# Reshaping a nanobody against a bacterial reverse transcriptase

The target was an RNA-directed DNA polymerase from the Terrabacteria group, possibly just one domain of the protein. The site was mostly helical, combining an exposed tryptophan, several arginines and a short turn leading into a helix. The binder was a nanobody of 113 residues. Nothing was tested at the bench: all structures and effects on binding were model predictions.

Target sequence: MSAVTASIAASGSILDPVRALQHALYRAAKADPGRRFHALRDKVFRRDVLWRAWVAVRRNDGAPGIDRTTLDQVEQYGVTRLLDELADELKTGRYRPLPARRVFIPKPDSSELRPLAIPAVRDRIVQAAVKIVLEPVFEASSCRAASGSARNVRRTTPCRSSSRSPGGAGGG

Starting nanobody: DVQLVESGGGLVQPGGSLRLSCAASESTLSKYVMAWYRQGPGEQRELVAVIDRQGNTLYADSVKGRFTISRDNAKNMVYLLMSNLRPEDTAVYYCNRDDNGPWGQGTQVTVSS

In silico complex, binder last:
Amino acid sequence: MSAVTASIAASGSILDPVRALQHALYRAAKADPGRRFHALRDKVFRRDVLWRAWVAVRRNDGAPGIDRTTLDQVEQYGVTRLLDELADELKTGRYRPLPARRVFIPKPDSSELRPLAIPAVRDRIVQAAVKIVLEPVFEASSCRAASGSARNVRRTTPCRSSSRSPGGAGGG
Amino acid sequence: DVQLVESGGGLVQPGGSLRLSCAASESTLSKYVMAWYRQGPGEQRELVAVIDRQGNTLYADSVKGRFTISRDNAKNMVYLLMSNLRPEDTAVYYCNRDDNGPWGQGTQVTVSS
């Protein structure tokens, strides 16, 4: 169960702004499964979302991508400066990911190699920010069924939707 | 082994100001991106402000224009100047590196009319 789903199940907790965003997106997607989320890019470039994305990328401590920029070099350049630049690129539609760096690593119990694609650090930040925004939407609409277009699915075995009636909370 | 100590909190009326300080006993803070977080009663810890190694800053929307993060590398200190305080700013304030524990005890800020 994702952290977003667990937070929603706890209900009533005051959440930080990023968790509150995720909670709102989950609720909106659950309430209207056919809803189009046409303003999600605006959520991706929120500074609190980008900061959380950076923290996740930094914690994962991965190798540099094709531009050879390390995490330490991002910190030397200025993390907040980079996040502001990424936000502006996303806002203006100028953001373009670099190609990932391909490396080949051994499979654990095999002589075979498997490819590993290593995105640039700046692109990993954007990917993490997109995940933060989209994960609650996918969690609300995904149930073990393969994702098809929503129009193609007449009647999947859905997860039980969030409550059919909110219950009489606040009774009056 | 880094120990971060927050200080400067207190009780203040709405509209007032406080300056918080973050000190380290053995570590050189200038090597790190430093951040202030806060945690209100029953809330999760949330980002307030970030200052990178070069002094560039980033603020949560709720505090932008009212709070200023700064660093003094010669004194090995990070500060948060809080102005025009509001009751919703009431929280325990923490400094940390990249949201990476361990956390200090924090310093309580209470804004009450």

Residues are numbered sequentially along each chain, not by an antibody scheme.

At the start, the nanobody's Val33, Leu47 and Val50 surrounded target Trp51, and its Tyr37 hydrogen-bonded to that residue. CDR2 lay along the target from Glu75 to Thr80, while CDR3 met target Val55, Arg58 and Arg59. Each variant was made from the best design so far, the incumbent, and judged against it.

## Asparagine at 52, glutamate at 56

Asparagine in place of Asp52 and glutamate in place of Asn56, both in CDR2, were expected to reduce affinity sharply. Asp52 had rested against target Gly78 and Thr80, hydrogen-bonding to the backbone of Val79 and Thr80 and to the Thr80 side chain. The backbone of Asn56 had also bonded to Thr80. The variant could not be placed reliably on the target, and the two changes could not be weighed separately.

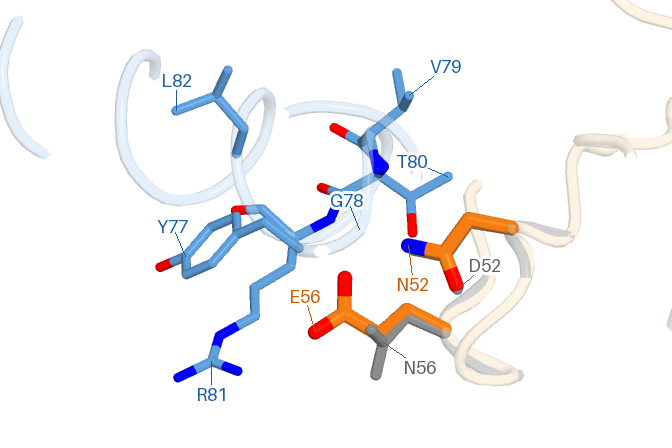
Asn52 and Glu56 laid onto the earlier pose near target Gly78, Val79 and Thr80, with old side chains gray, new ones orange and target residues blue. Here and below, any dashes link polar atoms that lie close in one sampled model; the text follows the consensus of the predictions, so the two can differ.

## Methionine at 58, asparagine at 98

Methionine in place of Leu58 in CDR2, with asparagine in place of Asp98 in CDR3, was expected to enhance affinity. Met58 kept the leucine's contacts with target Arg47, Thr80 and Leu83, and its longer, flexible chain also reached Trp51. Asp98 had formed a salt bridge with target Arg58, but sat close to the like charge of Glu75. Neutral Asn98 still touched that arginine and hydrogen-bonded to the glutamate. Elsewhere, nanobody Gln44 gained a hydrogen bond to target Arg19.

Better packing, relief of repulsion or both could have been responsible. This variant became the incumbent, and both changes were carried forward.

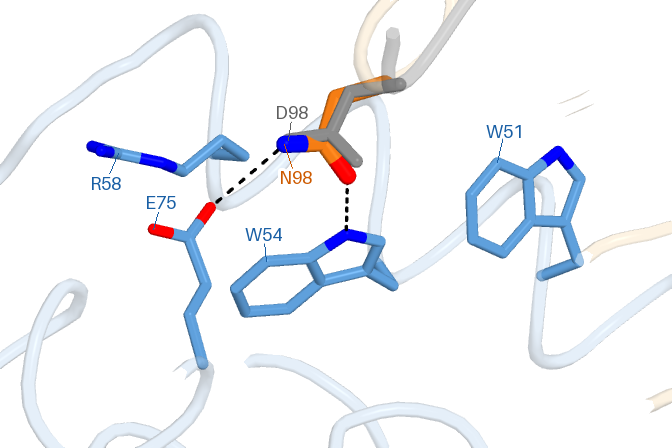
Asparagine in place of Asp98, with target Trp51, Trp54, Arg58 and Glu75.

## Isoleucine at 35

With isoleucine in place of Ala35 in CDR1, affinity was expected to fall steeply. The alanine had only grazed target Trp51, and no dependable binding mode emerged for the variant. A larger hydrophobic residue can fill a gap, but here the branched side chain probably crowded the tryptophan or the nanobody residues around it.

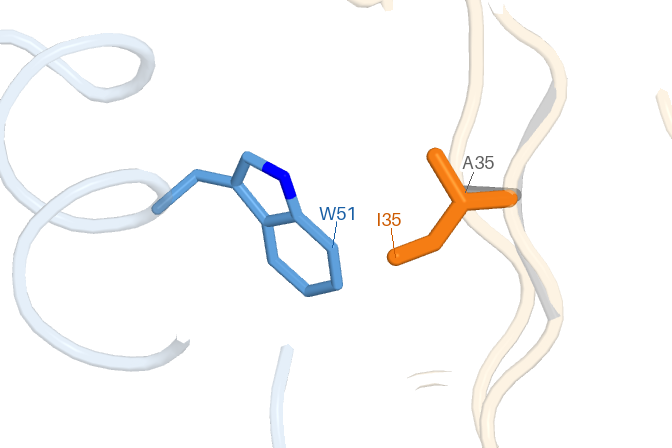
Isoleucine in place of Ala35, laid onto the earlier pose beside target Trp51.

## Phenylalanine at 99

Phenylalanine in place of Asp99 in CDR3 was expected to reduce affinity greatly. In the incumbent, Asp99 lay against target Val55 and engaged Arg59 through a salt bridge and a hydrogen bond from its own backbone. The variant's position on the target was uncertain. The change removed a charge and added a bulky ring, and the ring may simply not have fitted against this helix.

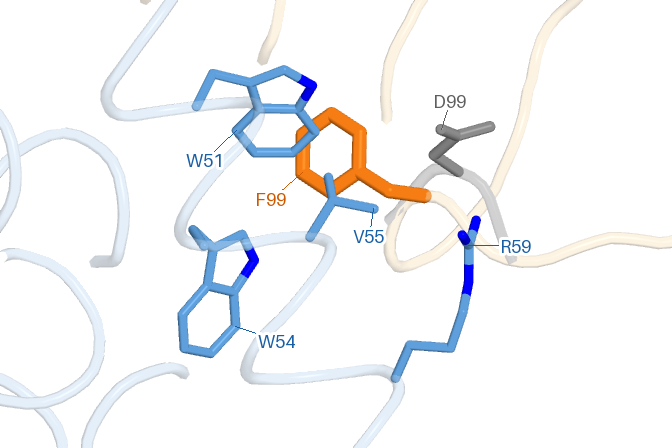
Phenylalanine in place of Asp99, laid onto the earlier pose near target Trp51, Val55 and Arg59.

## Asparagine at 52

On its own, asparagine in place of Asp52 was expected to reduce affinity severely. No convincing complex remained, although the two side chains are nearly the same shape. Backbone NH groups at the start of a helix, where target Val79 and Thr80 sat, favor a negatively charged acceptor. Asparagine lacks the charge and swaps one accepting oxygen for a donor, which plausibly undid that arrangement.

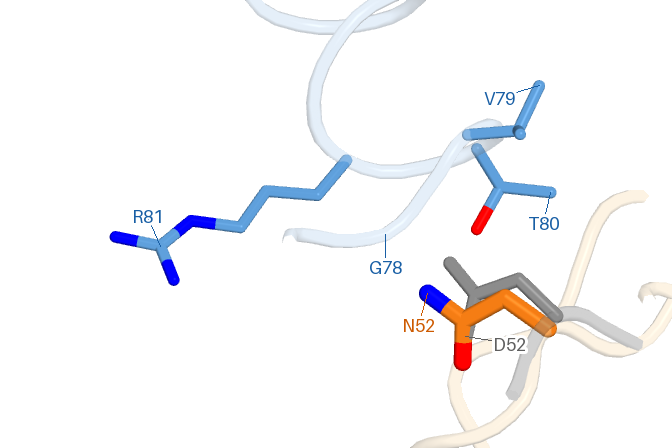
Asparagine in place of Asp52, laid onto the earlier pose by target Gly78, Val79 and Thr80.

## Aspartate at 53, tyrosine at 54

A large reduction in affinity was expected from aspartate in place of Arg53 together with tyrosine in place of Gln54. In the incumbent's CDR2, Arg53 leaned on target Glu75 and Gln76, and Gln54 hydrogen-bonded to the Gln76 backbone. The variant did not settle into a reliable pose. An aspartate near target Asp72 and Glu75 would likely have been repelled, though the tyrosine may also have contributed.

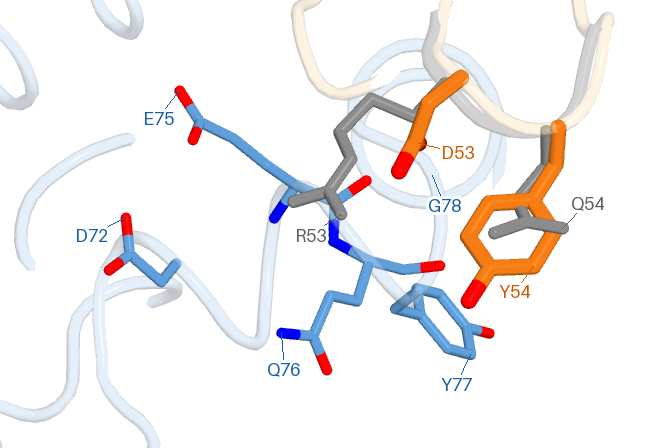
Asp53 and Tyr54 laid onto the earlier pose near target Asp72, Glu75 and Gln76.

## Glycine at 52

Glycine in place of Asp52 was expected to reduce affinity by a wide margin. It left no side chain to bond to target Val79 and Thr80, and the model could not position the nanobody with any certainty. Alongside the asparagine result, this suggested that the carboxylate itself mattered.

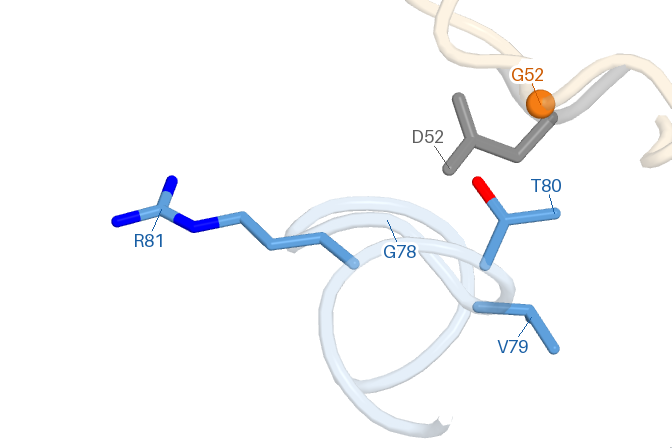
Glycine in place of Asp52, laid onto the earlier pose by target Gly78, Val79 and Thr80.

## Serine at 52, tryptophan at 54

Serine in place of Asp52, paired with tryptophan in place of Gln54, was expected to reduce affinity heavily. There was no trustworthy pose to inspect. Serine can cap a helix, but it is shorter than aspartate and uncharged, while tryptophan put a large ring where glutamine had bonded to the target's Gln76 backbone. Losing the aspartate could have sufficed, so the tryptophan's effect remained unknown.

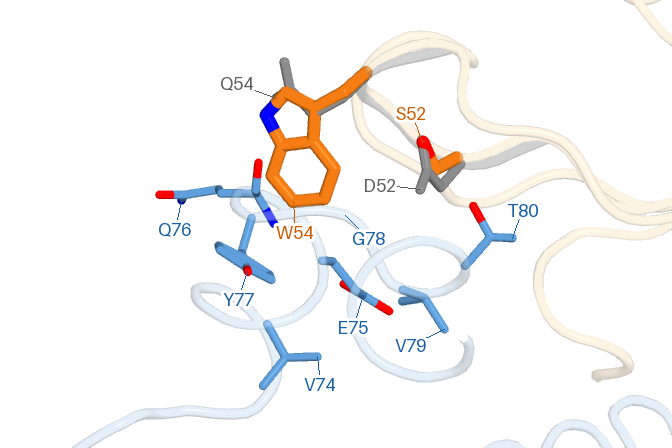
Ser52 and Trp54 laid onto the earlier pose along target Glu75 to Thr80.

## Alanine at 33, serine at 56

Alanine in place of Val33 in CDR1 and serine in place of Asn56 were expected to leave affinity about the same. Ala33 still touched target Trp51 but no longer reached Val79. Ser56 preserved the hydrogen bond to target Thr80, which came from the nanobody's backbone.

Elsewhere, the hydrogen bonds from Gln44 to target Arg19 and from Asn98 to target Glu75 disappeared, as did the contact of Glu46 with target Asp16. None of these therefore seemed essential. The incumbent stayed.

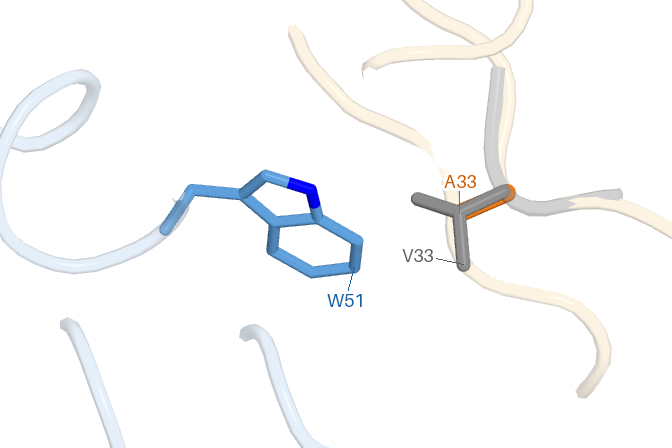
Alanine in place of Val33 beside target Trp51, with the old binder laid onto the new pose.

## Valine at 98

For valine in place of Asn98, the expectation was a large drop in affinity. The asparagine had touched target Arg58 and bonded to Glu75, whereas the valine variant had no well-defined placement. Losing that one bond was an unlikely explanation, since the previous variant had done without it. More probably a branched, nonpolar side chain was ill suited to a charged patch that had accepted both aspartate and asparagine.

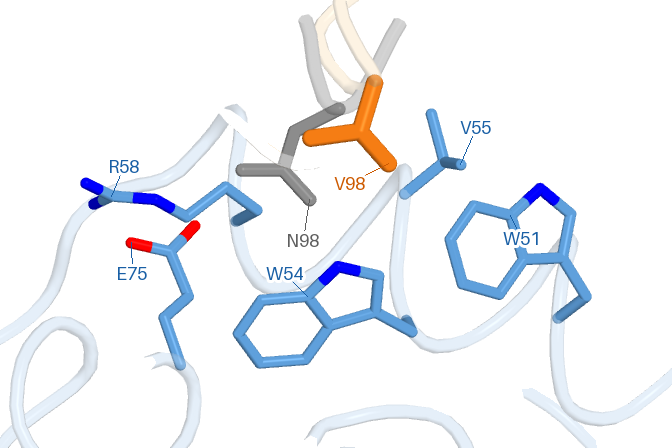
Valine in place of Asn98, with target Trp51, Trp54, Arg58 and Glu75.

## Lysine at 56

Lysine in place of Asn56 was expected to reduce affinity substantially. Lys56 touched target Thr80 and formed a salt bridge with Asp84, and nanobody Ala35 moved closer to target Trp51. However, the backbone hydrogen bond from position 56 to Thr80 was gone, and Asp52 lost contact with target Gly78. The long side chain may have nudged CDR2 out of position, at a cost that an exposed salt bridge could not repay.

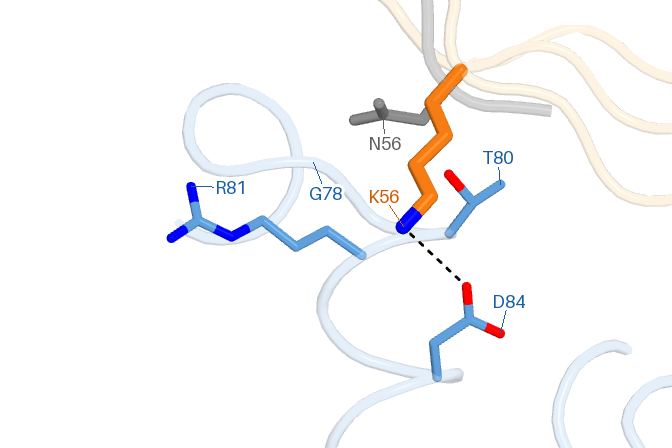
Lysine in place of Asn56, with target Gly78, Thr80, Arg81 and Asp84.

## Glutamine at 56, asparagine at 99

Affinity was expected to fall a long way with glutamine in place of Asn56 and asparagine in place of Asp99. Gln56 only brushed target Thr80 and, like lysine, lacked the backbone hydrogen bond. Asn99 stayed against target Val55 but lost both links to Arg59. The result fitted a preference for short side chains at 56, although neither change was isolated.

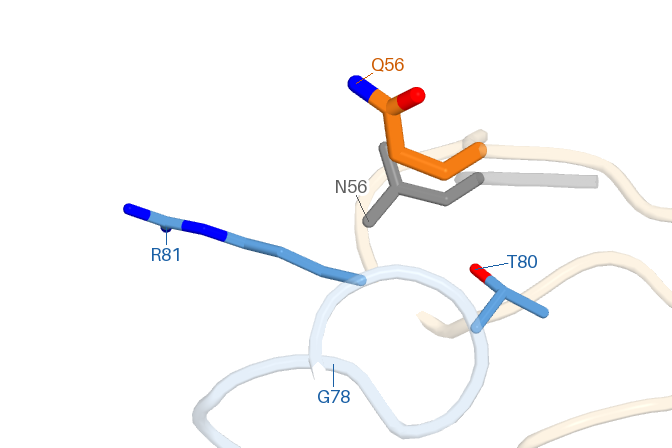
Glutamine in place of Asn56, with target Gly78, Thr80 and Arg81.

## Phenylalanine at 52, glutamine at 58

Combining phenylalanine in place of Asp52 with glutamine in place of Met58 was expected to reduce affinity drastically. No credible complex was found. Phenylalanine could not reproduce the aspartate's hydrogen bonds, and glutamine brought a polar amide to where methionine had lain against target Trp51 and Leu83. Given the earlier results at 52, this said little about the glutamine.

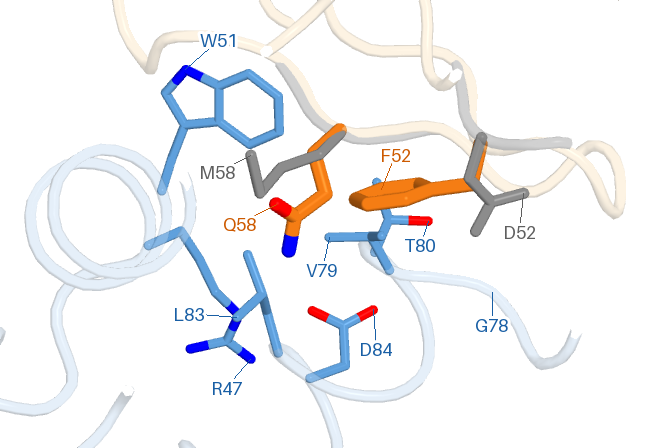
Phe52 and Gln58 laid onto the earlier pose near target Arg47, Trp51, Thr80 and Leu83.

## Leucine at 52, histidine at 56

Leucine in place of Asp52 and histidine in place of Asn56 were together expected to reduce affinity strongly. The binding mode was unresolved. Leucine branches like aspartate but offers the backbone of target Val79 and Thr80 no acceptor, a likely cause of the loss. Whether the histidine added to it could not be determined.

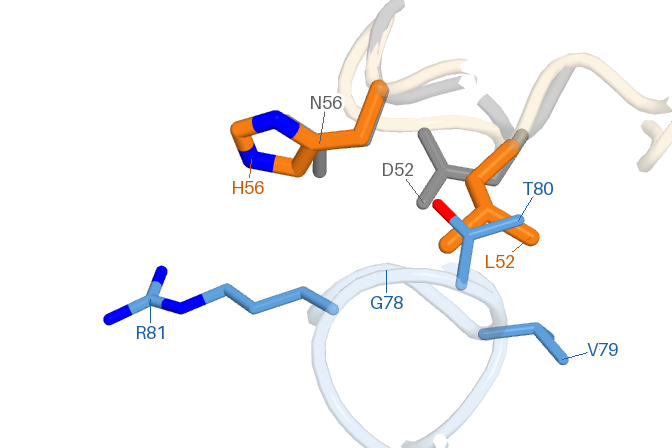
Leu52 and His56 laid onto the earlier pose by target Gly78, Val79, Thr80 and Arg81.

## Glycine at 99

Glycine in place of Asp99 was expected to enhance affinity. It gave up the salt bridge and backbone hydrogen bond to target Arg59, and made only glancing contact with Trp51, Val55 and Arg59. Neighboring Asn100, however, now hydrogen-bonded to Arg59. Nanobody Asp52 gained contact with target Val79, while Gln44 lost its bond to target Arg19.

Glycine's small size and backbone freedom may have let CDR3 settle better against the helix. That reading fitted the phenylalanine result and suggested that the lost charge had not been the problem there. This variant became the incumbent.

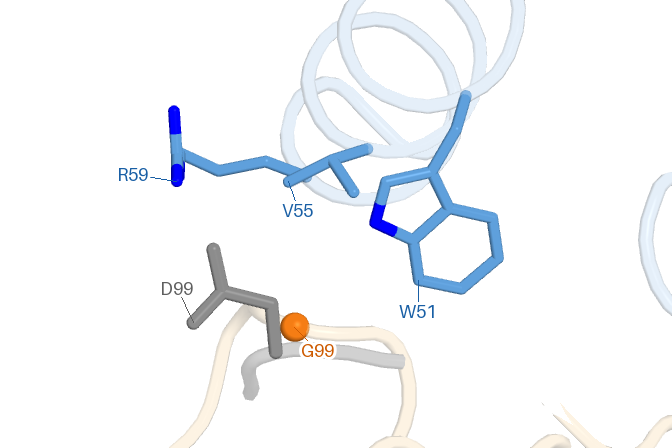
Glycine in place of Asp99, with target Trp51, Val55 and Arg59.

## The resulting nanobody

The best design carried Met58, Asn98 and Gly99. It was expected to bind far more strongly than the starting nanobody, and its interface was modelled with confidence.

Final sequence: DVQLVESGGGLVQPGGSLRLSCAASESTLSKYVMAWYRQGPGEQRELVAVIDRQGNTMYADSVKGRFTISRDNAKNMVYLLMSNLRPEDTAVYYCNRNGNGPWGQGTQVTVSS

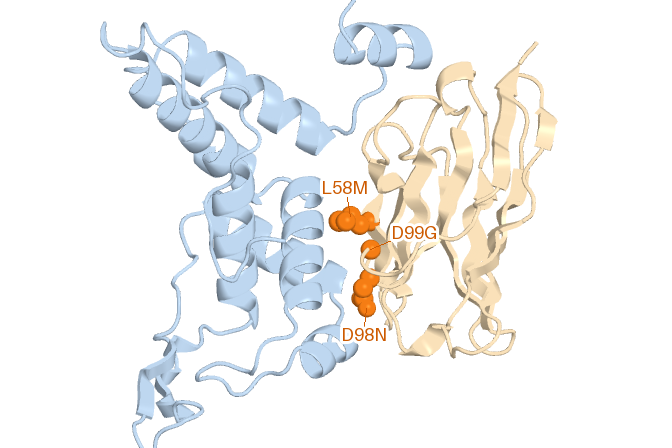
The whole final complex, with the target pale blue, the nanobody pale orange and side chains that differ from the start as orange spheres.

## What the target wanted

The predictions most clearly favored aspartate at nanobody position 52, bonded to target Val79 and Thr80. Every variant without it fared far worse, even with asparagine as the only change. Nearby, they favored a short residue at 56, asparagine or serine, that preserved the backbone bond to Thr80. Arg53, which ended in a salt bridge with target Asp72, and Gln54, bonded to the target's Gln76 backbone, looked worth keeping, though neither was changed alone.

Around target Trp51, the favored design had hydrophobic side chains at 33, 47, 50 and 58, a hydrogen bond from Tyr37, and a small alanine at 35. In CDR3, the predictions favored a small polar residue at 98, between target Arg58 and Glu75, and glycine at 99, with Asn100 engaging target Val55 and Arg59.

They argued against added bulk at 35 or 99, a branched hydrophobe at 98 and long side chains at 56. Salt bridges were a poor guide to predicted affinity: both improvements gave one up, and the lysine variant that added one fell far behind.